Designing a small binder for a UPF0335 protein

The target was the UPF0335 protein SAMN06295910_1342. Its site was largely helical, with exposed hydrophobic side chains running between charged ones.

Target sequence: MAEGTVAADELRLLIERIERLEEEKKAIADDVKDVYGEAKARGYDTKTMRAIVRLRKMEKNARDEAEALLETYKAALGLG

Starting binder, 86 residues: PSIIDLLIAYLDYMNMELGRFLSYALFGTDGGDDDDDDDDDDDDDGDLADAIAAIFLRKFNRFKNAVNEVKSDLRDLRDRLARASS

Predicted structure:
């Protein structure tokens, strides 16, 4: 009987770890959605977004590139 | 299926869902597209796209590793419970 109680406690701890993973998954997805949603709000899709990044690299407008990178890092840091 | 088996399946679902979402959002692929006719310039294109992808792929790799760790612990618990009930 004590083994059943220990197993239930262990399962509860594992479920808590799963819940934390669920929160992390959502945070990652939300960060990506924020970056992606800004591009789509401007009328771009995923392929257009890649093309824009490639084009900006070619022109190399340092201020625009720095701004885009900064937004990416803010999203990755969970600026929310 | 036992509750542990359901939890393992849920972990696999989360991993698959996040991986599919990231592939879609960051690479514009459907998870199987590896030949990019238009954006296959193969020079230094997409440095910003690469930087964005690297950040989120690193987060995904950490997530995947943590999922595998929990799955391993769940399987070990399941095996111990099966021995105790036999």
């Amino acid at each position: 009987m004590a083994e059943g109680t220990v197993a239930a406690d262990e399962l509860r701890l594992l479920i808590e770890r799963i819940e934390r993973l669920e929160e992390e998954k959502k945070a990652i997805a939300d960060d990506v959605k924020d970056v992606y949603g800004e591009a789509k709000a401007r009328g771009y899709d995923t392929k257009t977004m890649r093309a824009i990044v490639r084009l900006r690299k070619m022109e190399k407008n340092a201020r625009d590139e720095a701004e885009a990178l900064l937004e990416t890092y803010k999203a990755a840091l969970g600026l929310g | 299926p036992s509750i542990i088996d359901l939890l393992i399946a849920y972990l696999d679902y989360m991993n698959m869902e996040l991986g599919r979402f990231l592939s879609y959002a960051l690479f514009g692929t459907d998870g199987g597209d590896d030949d990019d006719d238009d954006d296959d310039d193969d020079d230094d294109d997409g440095d910003l796209a690469d930087a964005i992808a690297a950040i989120f792929l690193r987060k995904f790799n950490r997530f995947k590793n943590a999922v595998n760790e929990v799955k391993s612990d769940l399987r070990d618990l399941r095996d111990r419970l099966a021995r105790a009930s036999s």

The binder had two helices joined by an aspartate-rich loop, and it lay mainly along the target's A7 to K33. No binding was measured: every structure and outcome here came from computation. Each step tested substitutions on the template, meaning the best design so far.

The first step was D44->I + A66->V. The variant showed essentially unchanged predicted binding, so the template stayed. Binder position 44 had no lasting contact before or after, while valine at 66 rested against the target's L21, which alanine had only grazed. The binder shifted and picked up the target's V35 and Y36, but the extra contact brought no clear gain.

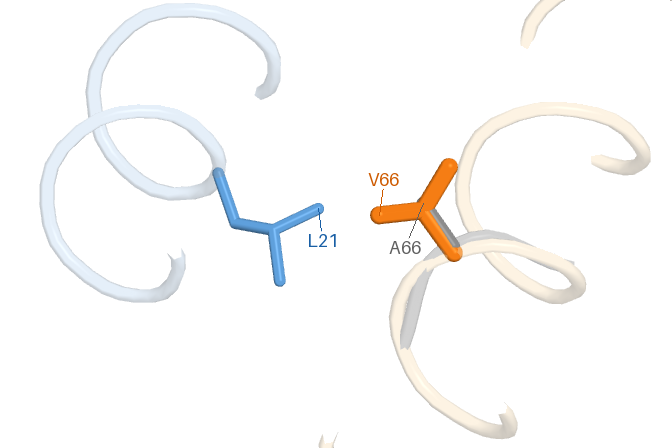
A66->V beside the target's L21, with the old side chain gray, the new one orange and target residues blue. These views use one predicted model apiece and draw its polar contacts as dashes; the text counts only contacts that most of the models share.

Next came I3->L + N15->V + A66->S + E69->D. In simulations of the complex, this variant was predicted to bind about as favorably as the template and was not kept. Binder positions 3 and 66 remained marginal, and 15 stayed out of contact. The shorter aspartate at 69 lost the salt bridge to the target's R17, which suggested that this charge pair was dispensable.

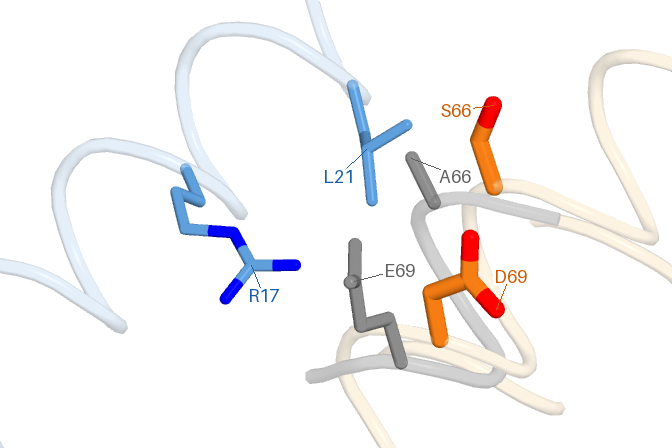
E69->D and A66->S with the target's R17 and L21.

With L7->I + E17->R + L48->I + R80->E in the binder, predicted affinity fell, and the template stood. Isoleucine at 48 reached the target's Y44, but at 7 it loosened leucine's hold on the target's I15 and I18. The two charge reversals removed salt bridges to the target's K25 and E10, putting like charges near each. Any of these losses could have contributed.

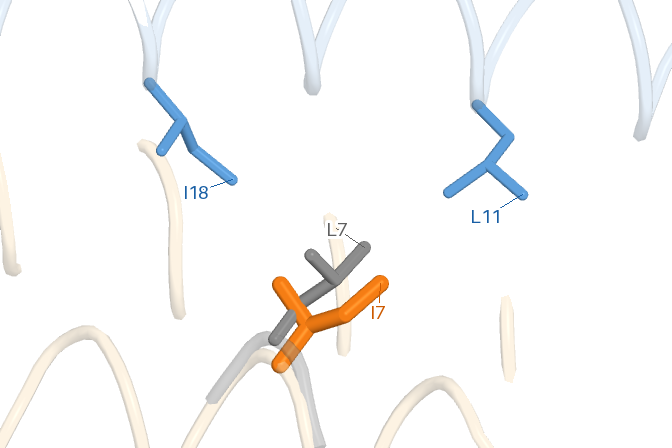
L7->I with the target's L11 and I18.

The takeaway for G46->K + D47->E + I52->L was that modelled binding held steady, leaving the template in place. None of these binder positions had a stable contact beforehand, and afterward only leucine at 52 brushed the target's M49. There was probably little here to disturb.

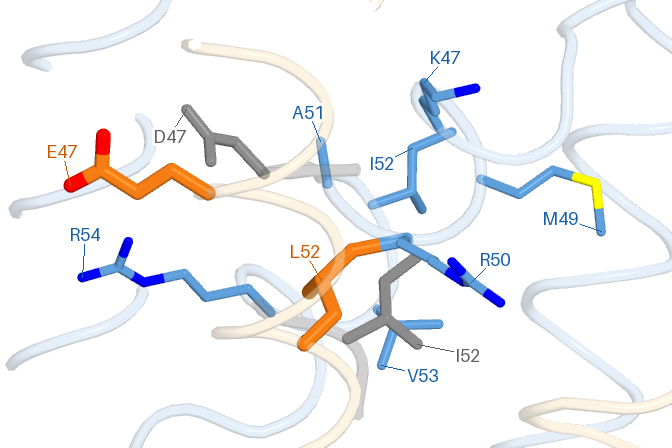
I52->L and D47->E near the target's K47 and M49 through R54.

L11->F + D47->P was expected to make a far poorer binder than the template and was dropped. The binder's L11 had sat against the target's I18, but the variant could not be placed reliably, so its contacts offered no explanation. A rigid ring might have crowded that spot, or proline might have disrupted the binder's second helix.

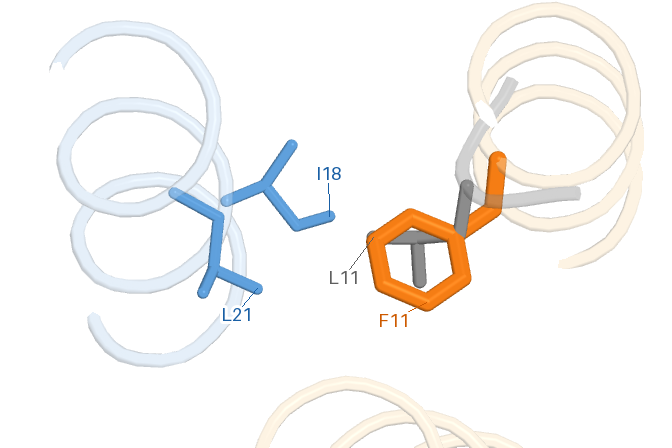
L11->F with the target's I18 and L21.

The L26->I + I55->V variant showed about the same predicted binding and was not adopted. Binder position 26 lost its backbone hydrogen bond to the target's R50 and only skimmed the target's Y36, while 55 remained out of contact. As the binder shifted, its L22 met the target's V32 and contacts with the target's A7 and R17 were lost, perhaps an even trade.

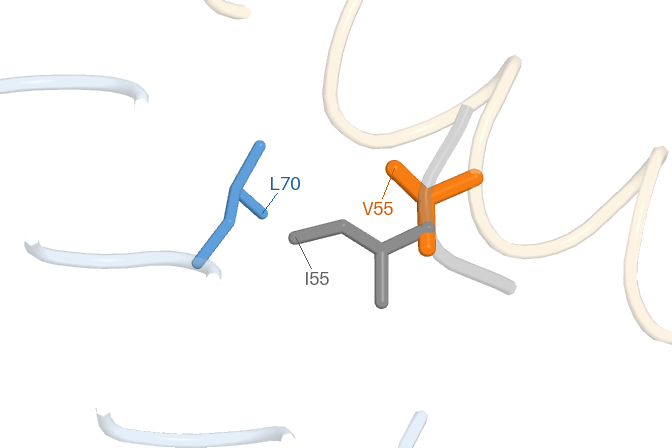
I55->V with the target's L70.

Simulated with the target, L11->M + F63->W + D73->K + L81->D was predicted to bind roughly as well as the template, which was retained. Flexible methionine preserved the contact with the target's I18. Tryptophan covered the target's L21, E24 and K25 as phenylalanine had, reached I28, and hydrogen bonded to L21's backbone. That may have offset lysine facing the target's R17 in place of a salt bridge, and position 81 losing the target's A7.

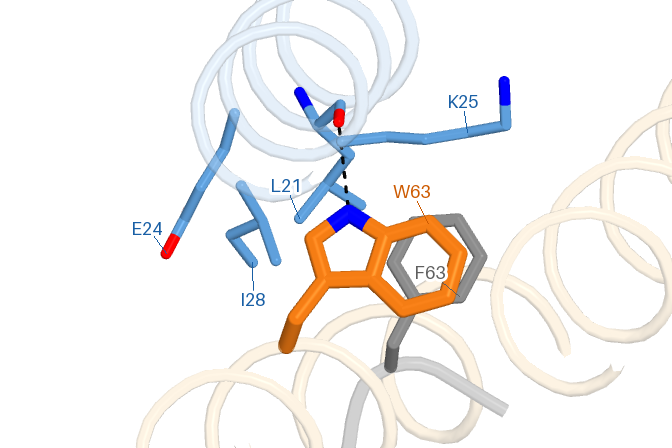
F63->W among the target's L21, E24, K25 and I28.

When D45->E + F63->N went into the binder, expected affinity dropped, so neither was carried forward. Glutamate at 45 came just within reach of the target's Y44. Asparagine formed hydrogen bonds to the target's E24 and the backbone of L21, but gave up the ring's broad contact. Hydrogen bonds, which compete with water, were plausibly a poor exchange for that nonpolar cover.

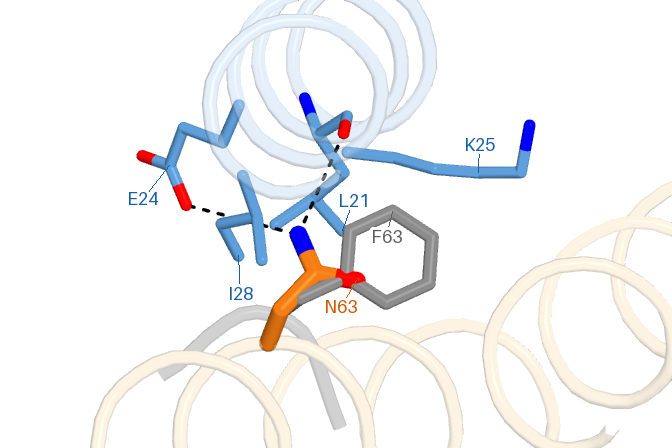
F63->N with the target's L21, E24, K25 and I28.

For L11->K + A66->P, the upshot was that predicted binding deteriorated sharply, and the template stayed. No dependable arrangement of the complex emerged. Lysine put a charge where leucine had met the target's hydrophobic I18, and proline, which lacks a backbone NH, entered a helix beside the target's L21. Either could have been enough.

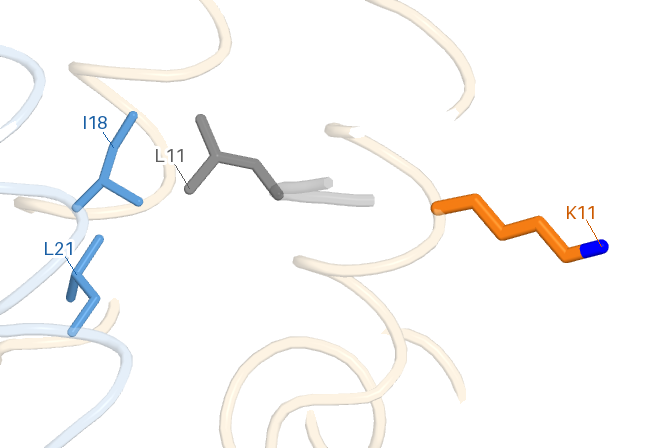
L11->K with the target's I18 and L21.

F27->Y + D47->G + F63->Y + L74->K was expected to be much weaker than the template and was set aside. Binder positions 27 and 47 had lacked stable contacts, whereas F63 had covered the target's L21, E24 and K25, and L74 had met the target's L14. Charging that leucine pair was one plausible cause, but the predicted complex was too uncertain to tell.

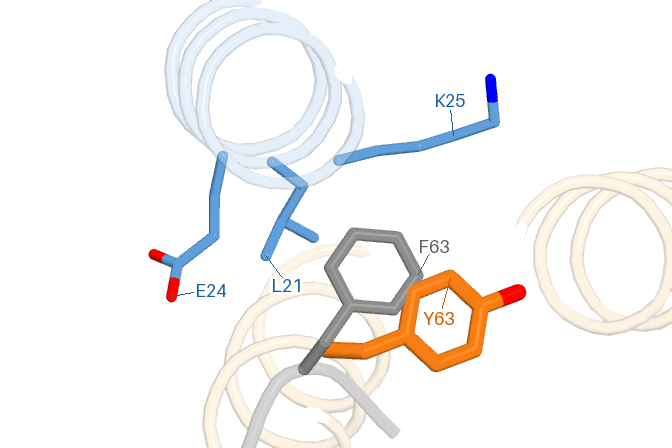
F63->Y with the target's L21, E24 and K25.

The A25->Q + D50->E variant showed better predicted binding and became the template. Where alanine had only grazed the target's V32 and Y36, glutamine settled against V32, with a backbone hydrogen bond to the target's R50. Glutamate, one carbon longer than the unengaged aspartate, formed a salt bridge with the target's R56. The binder shifted off the target's A7, and its F27 gained the target's V53 and R54. The gain may have come from engaging this second target helix more fully.

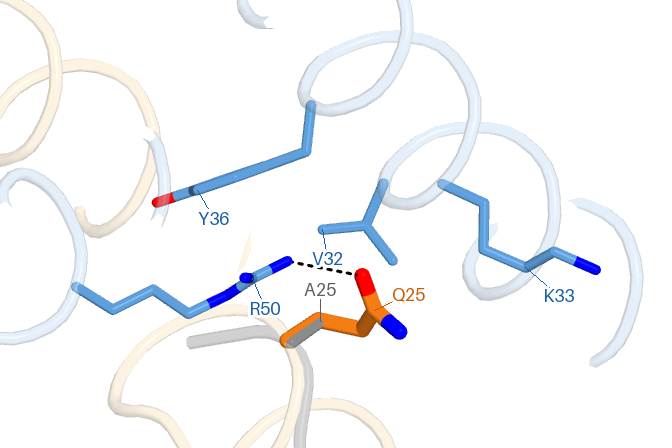
A25->Q with the target's V32, K33, Y36 and R50.

In the simulated complex, Q25->V + L77->F was predicted to bind less favorably than the new template and was discarded. Valine kept glutamine's contacts and added the target's Y36, while phenylalanine added the target's A7 and L14 to E10 and L11. Elsewhere, the binder's D47 lost a salt bridge to the target's R56, and its D73 lost contact with the target's L14. Those losses may have mattered, but the local contacts did not explain the decline.

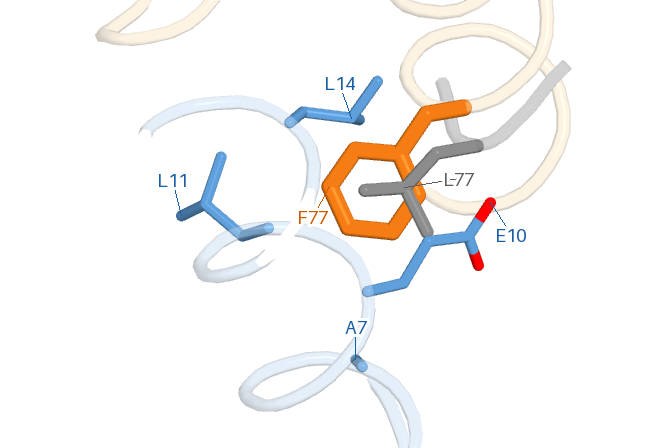
L77->F with the target's A7, E10, L11 and L14.

Putting L18->R + Q25->P into the binder sent predicted affinity steeply down, and the template remained. Leucine had lain against the target's K25 and I28, and glutamine against V32, but neither replacement held a contact. The binder moved, and neighboring residues in its first helix lost their partners too. A positive charge by the target's lysine and a proline within a helix were both reasonable suspects.

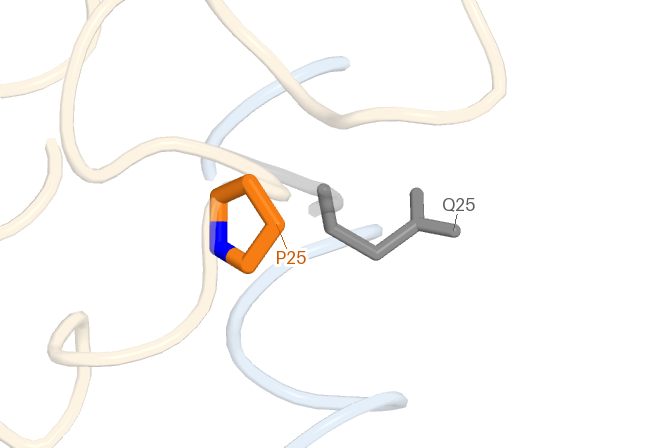
A close-up of Q25->P in the binder.

The verdict on T29->I + D38->V + A49->G + F56->Y was that computed binding improved, and all four joined the template. In the binder's loop, two previously unengaged positions approached the target: isoleucine brushed its R54 and valine met its A51. Glycine loosened a contact with the target's M49. Tyrosine kept phenylalanine's contacts with the target's D31, V32 and V35 and added a hydrogen bond to D31. Gaining a polar bond while keeping the ring looked useful, though its share could not be isolated.

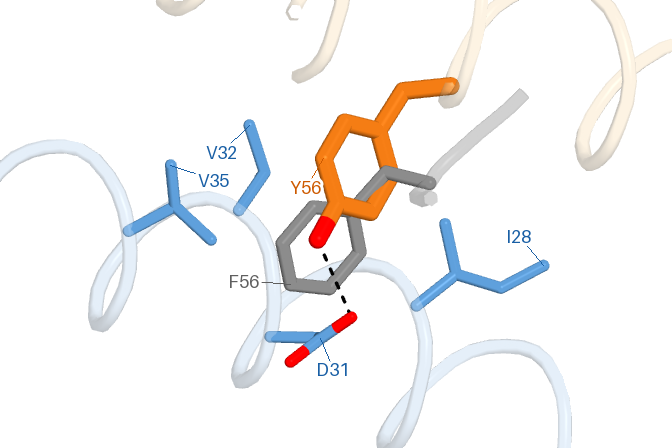
F56->Y with the target's I28, D31, V32 and V35.

F21->A + D45->M + L48->F + I52->Y was predicted to be a far poorer binder than the template and was not kept. Alanine gave up the ring's contacts with the target's A29, V32 and K33. Phenylalanine at 48 lost the target's Y44 and M49, tyrosine at 52 kept the target's V35 but lost Y36, and methionine at 45 traded M49 for Y44. Hydrogen bonds to the target's R50 and R54 also vanished. Stripping so much nonpolar contact probably drove the fall.

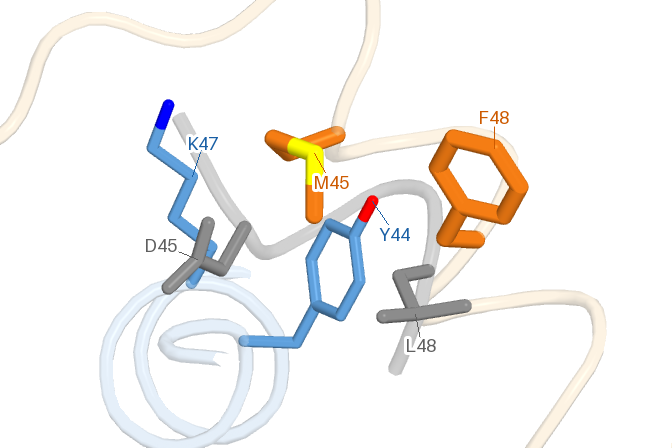
D45->M and L48->F with the target's Y44 and K47.

The L11->Y + G28->L + V67->I + R80->N variant showed much poorer predicted binding, so the template stood. The original residues had met the target's I18, grazed its R50 and L21, and formed a salt bridge with its E10, respectively. The variant had no trustworthy position on the target. A ring at binder position 11 had again accompanied a large loss, though again with other substitutions present.

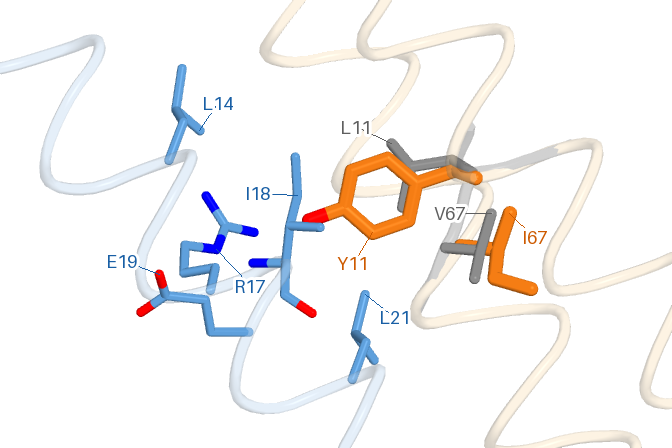
L11->Y and V67->I with the target's L14, R17, I18, E19 and L21.

In simulation, G31->A + D36->V + D45->E was predicted to bind more favorably than the template and replaced it. Binder position 31 stayed out of contact, but valine at 36 nestled against the target's K47, T48 and A51, where aspartate had found no partner. Glutamate at 45 extended its contact from the target's M49 to Y44 and T48, and the binder's D33 and D42 gained contacts nearby. The loop seemed to have become a fuller binding surface. D45->E had also appeared in a variant predicted to be weaker, so any benefit from it depended on context or was masked there.

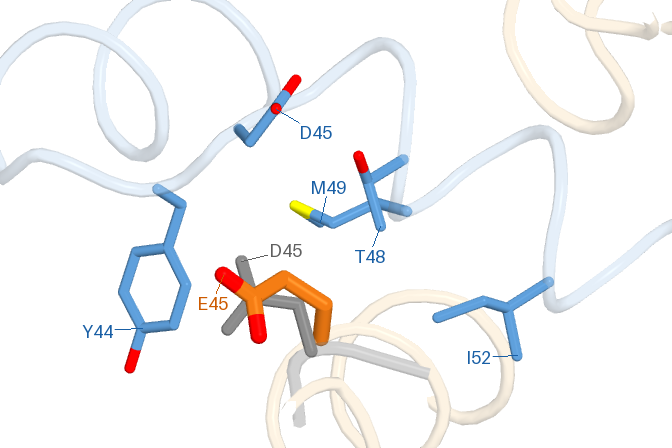
D45->E with the target's Y44, D45, T48, M49 and I52.

With L26->F + E50->D + E69->A in the binder, modelled affinity fell a long way, and the template was kept. Phenylalanine firmed up light contacts with the target's Y36 and R50, and position 69 stayed marginal beside the target's R17. Aspartate at 50 lost the salt bridge to the target's R56, and the binder's D33 and V36 slipped off the target's K47. This fitted the idea that position 50 needed glutamate's reach, without proving it.

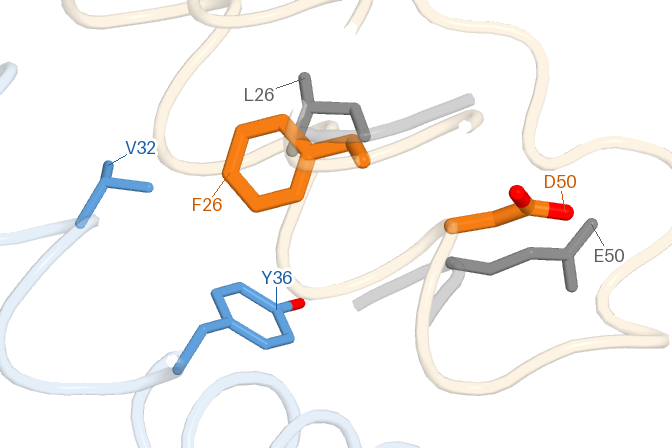
L26->F and E50->D with the target's V32 and Y36.

The best design carried A25->Q + T29->I + G31->A + D36->V + D38->V + D45->E + A49->G + D50->E + F56->Y. It was predicted to bind far better than the start, with a confidently modelled interface.

Final binder: PSIIDLLIAYLDYMNMELGRFLSYQLFGIDAGDDDVDVDDDDDDEGDLGEAIAAIYLRKFNRFKNAVNEVKSDLRDLRDRLARASS

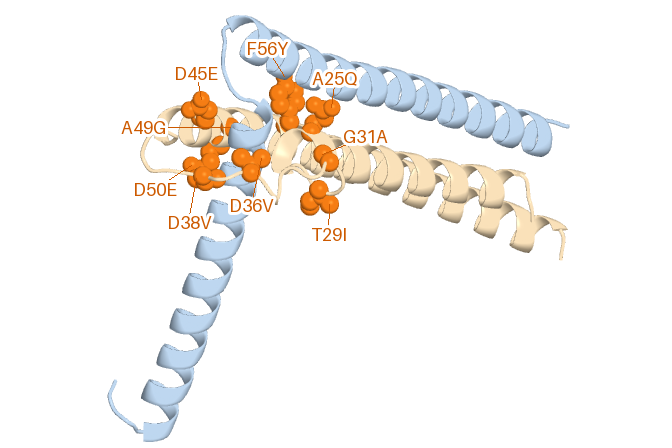
The whole final complex, with the target pale blue, the binder pale orange and side chains that differ from the start as orange spheres.

For this target, the predictions favored a continuous nonpolar face along its L14, I15, I18, L21, I28 and V32, supplied by the binder's L7, L11, M14, L18, F21, F63 and L74. Position 11 suited leucine and tolerated methionine. Position 63 suited phenylalanine and tolerated tryptophan, and tyrosine at 56 combined nonpolar contact with a hydrogen bond to the target's D31.

They also favored covering the target's Y44 through K57, using the binder's F27 and L48, small hydrophobic loop residues at 36 and 38, and glutamate at 50 facing the target's R56. Glutamine at 25 sat against the target's V32, and the binder's E17 and R80 supplied opposite charges for the target's K25 and E10.

The predicted losses argued against helix prolines, charges on the nonpolar face, rings at binder position 11, shrinking the binder's F21 or F63, and reversing its E17 and R80. Because substitutions always came in groups, these preferences were inferences from combinations.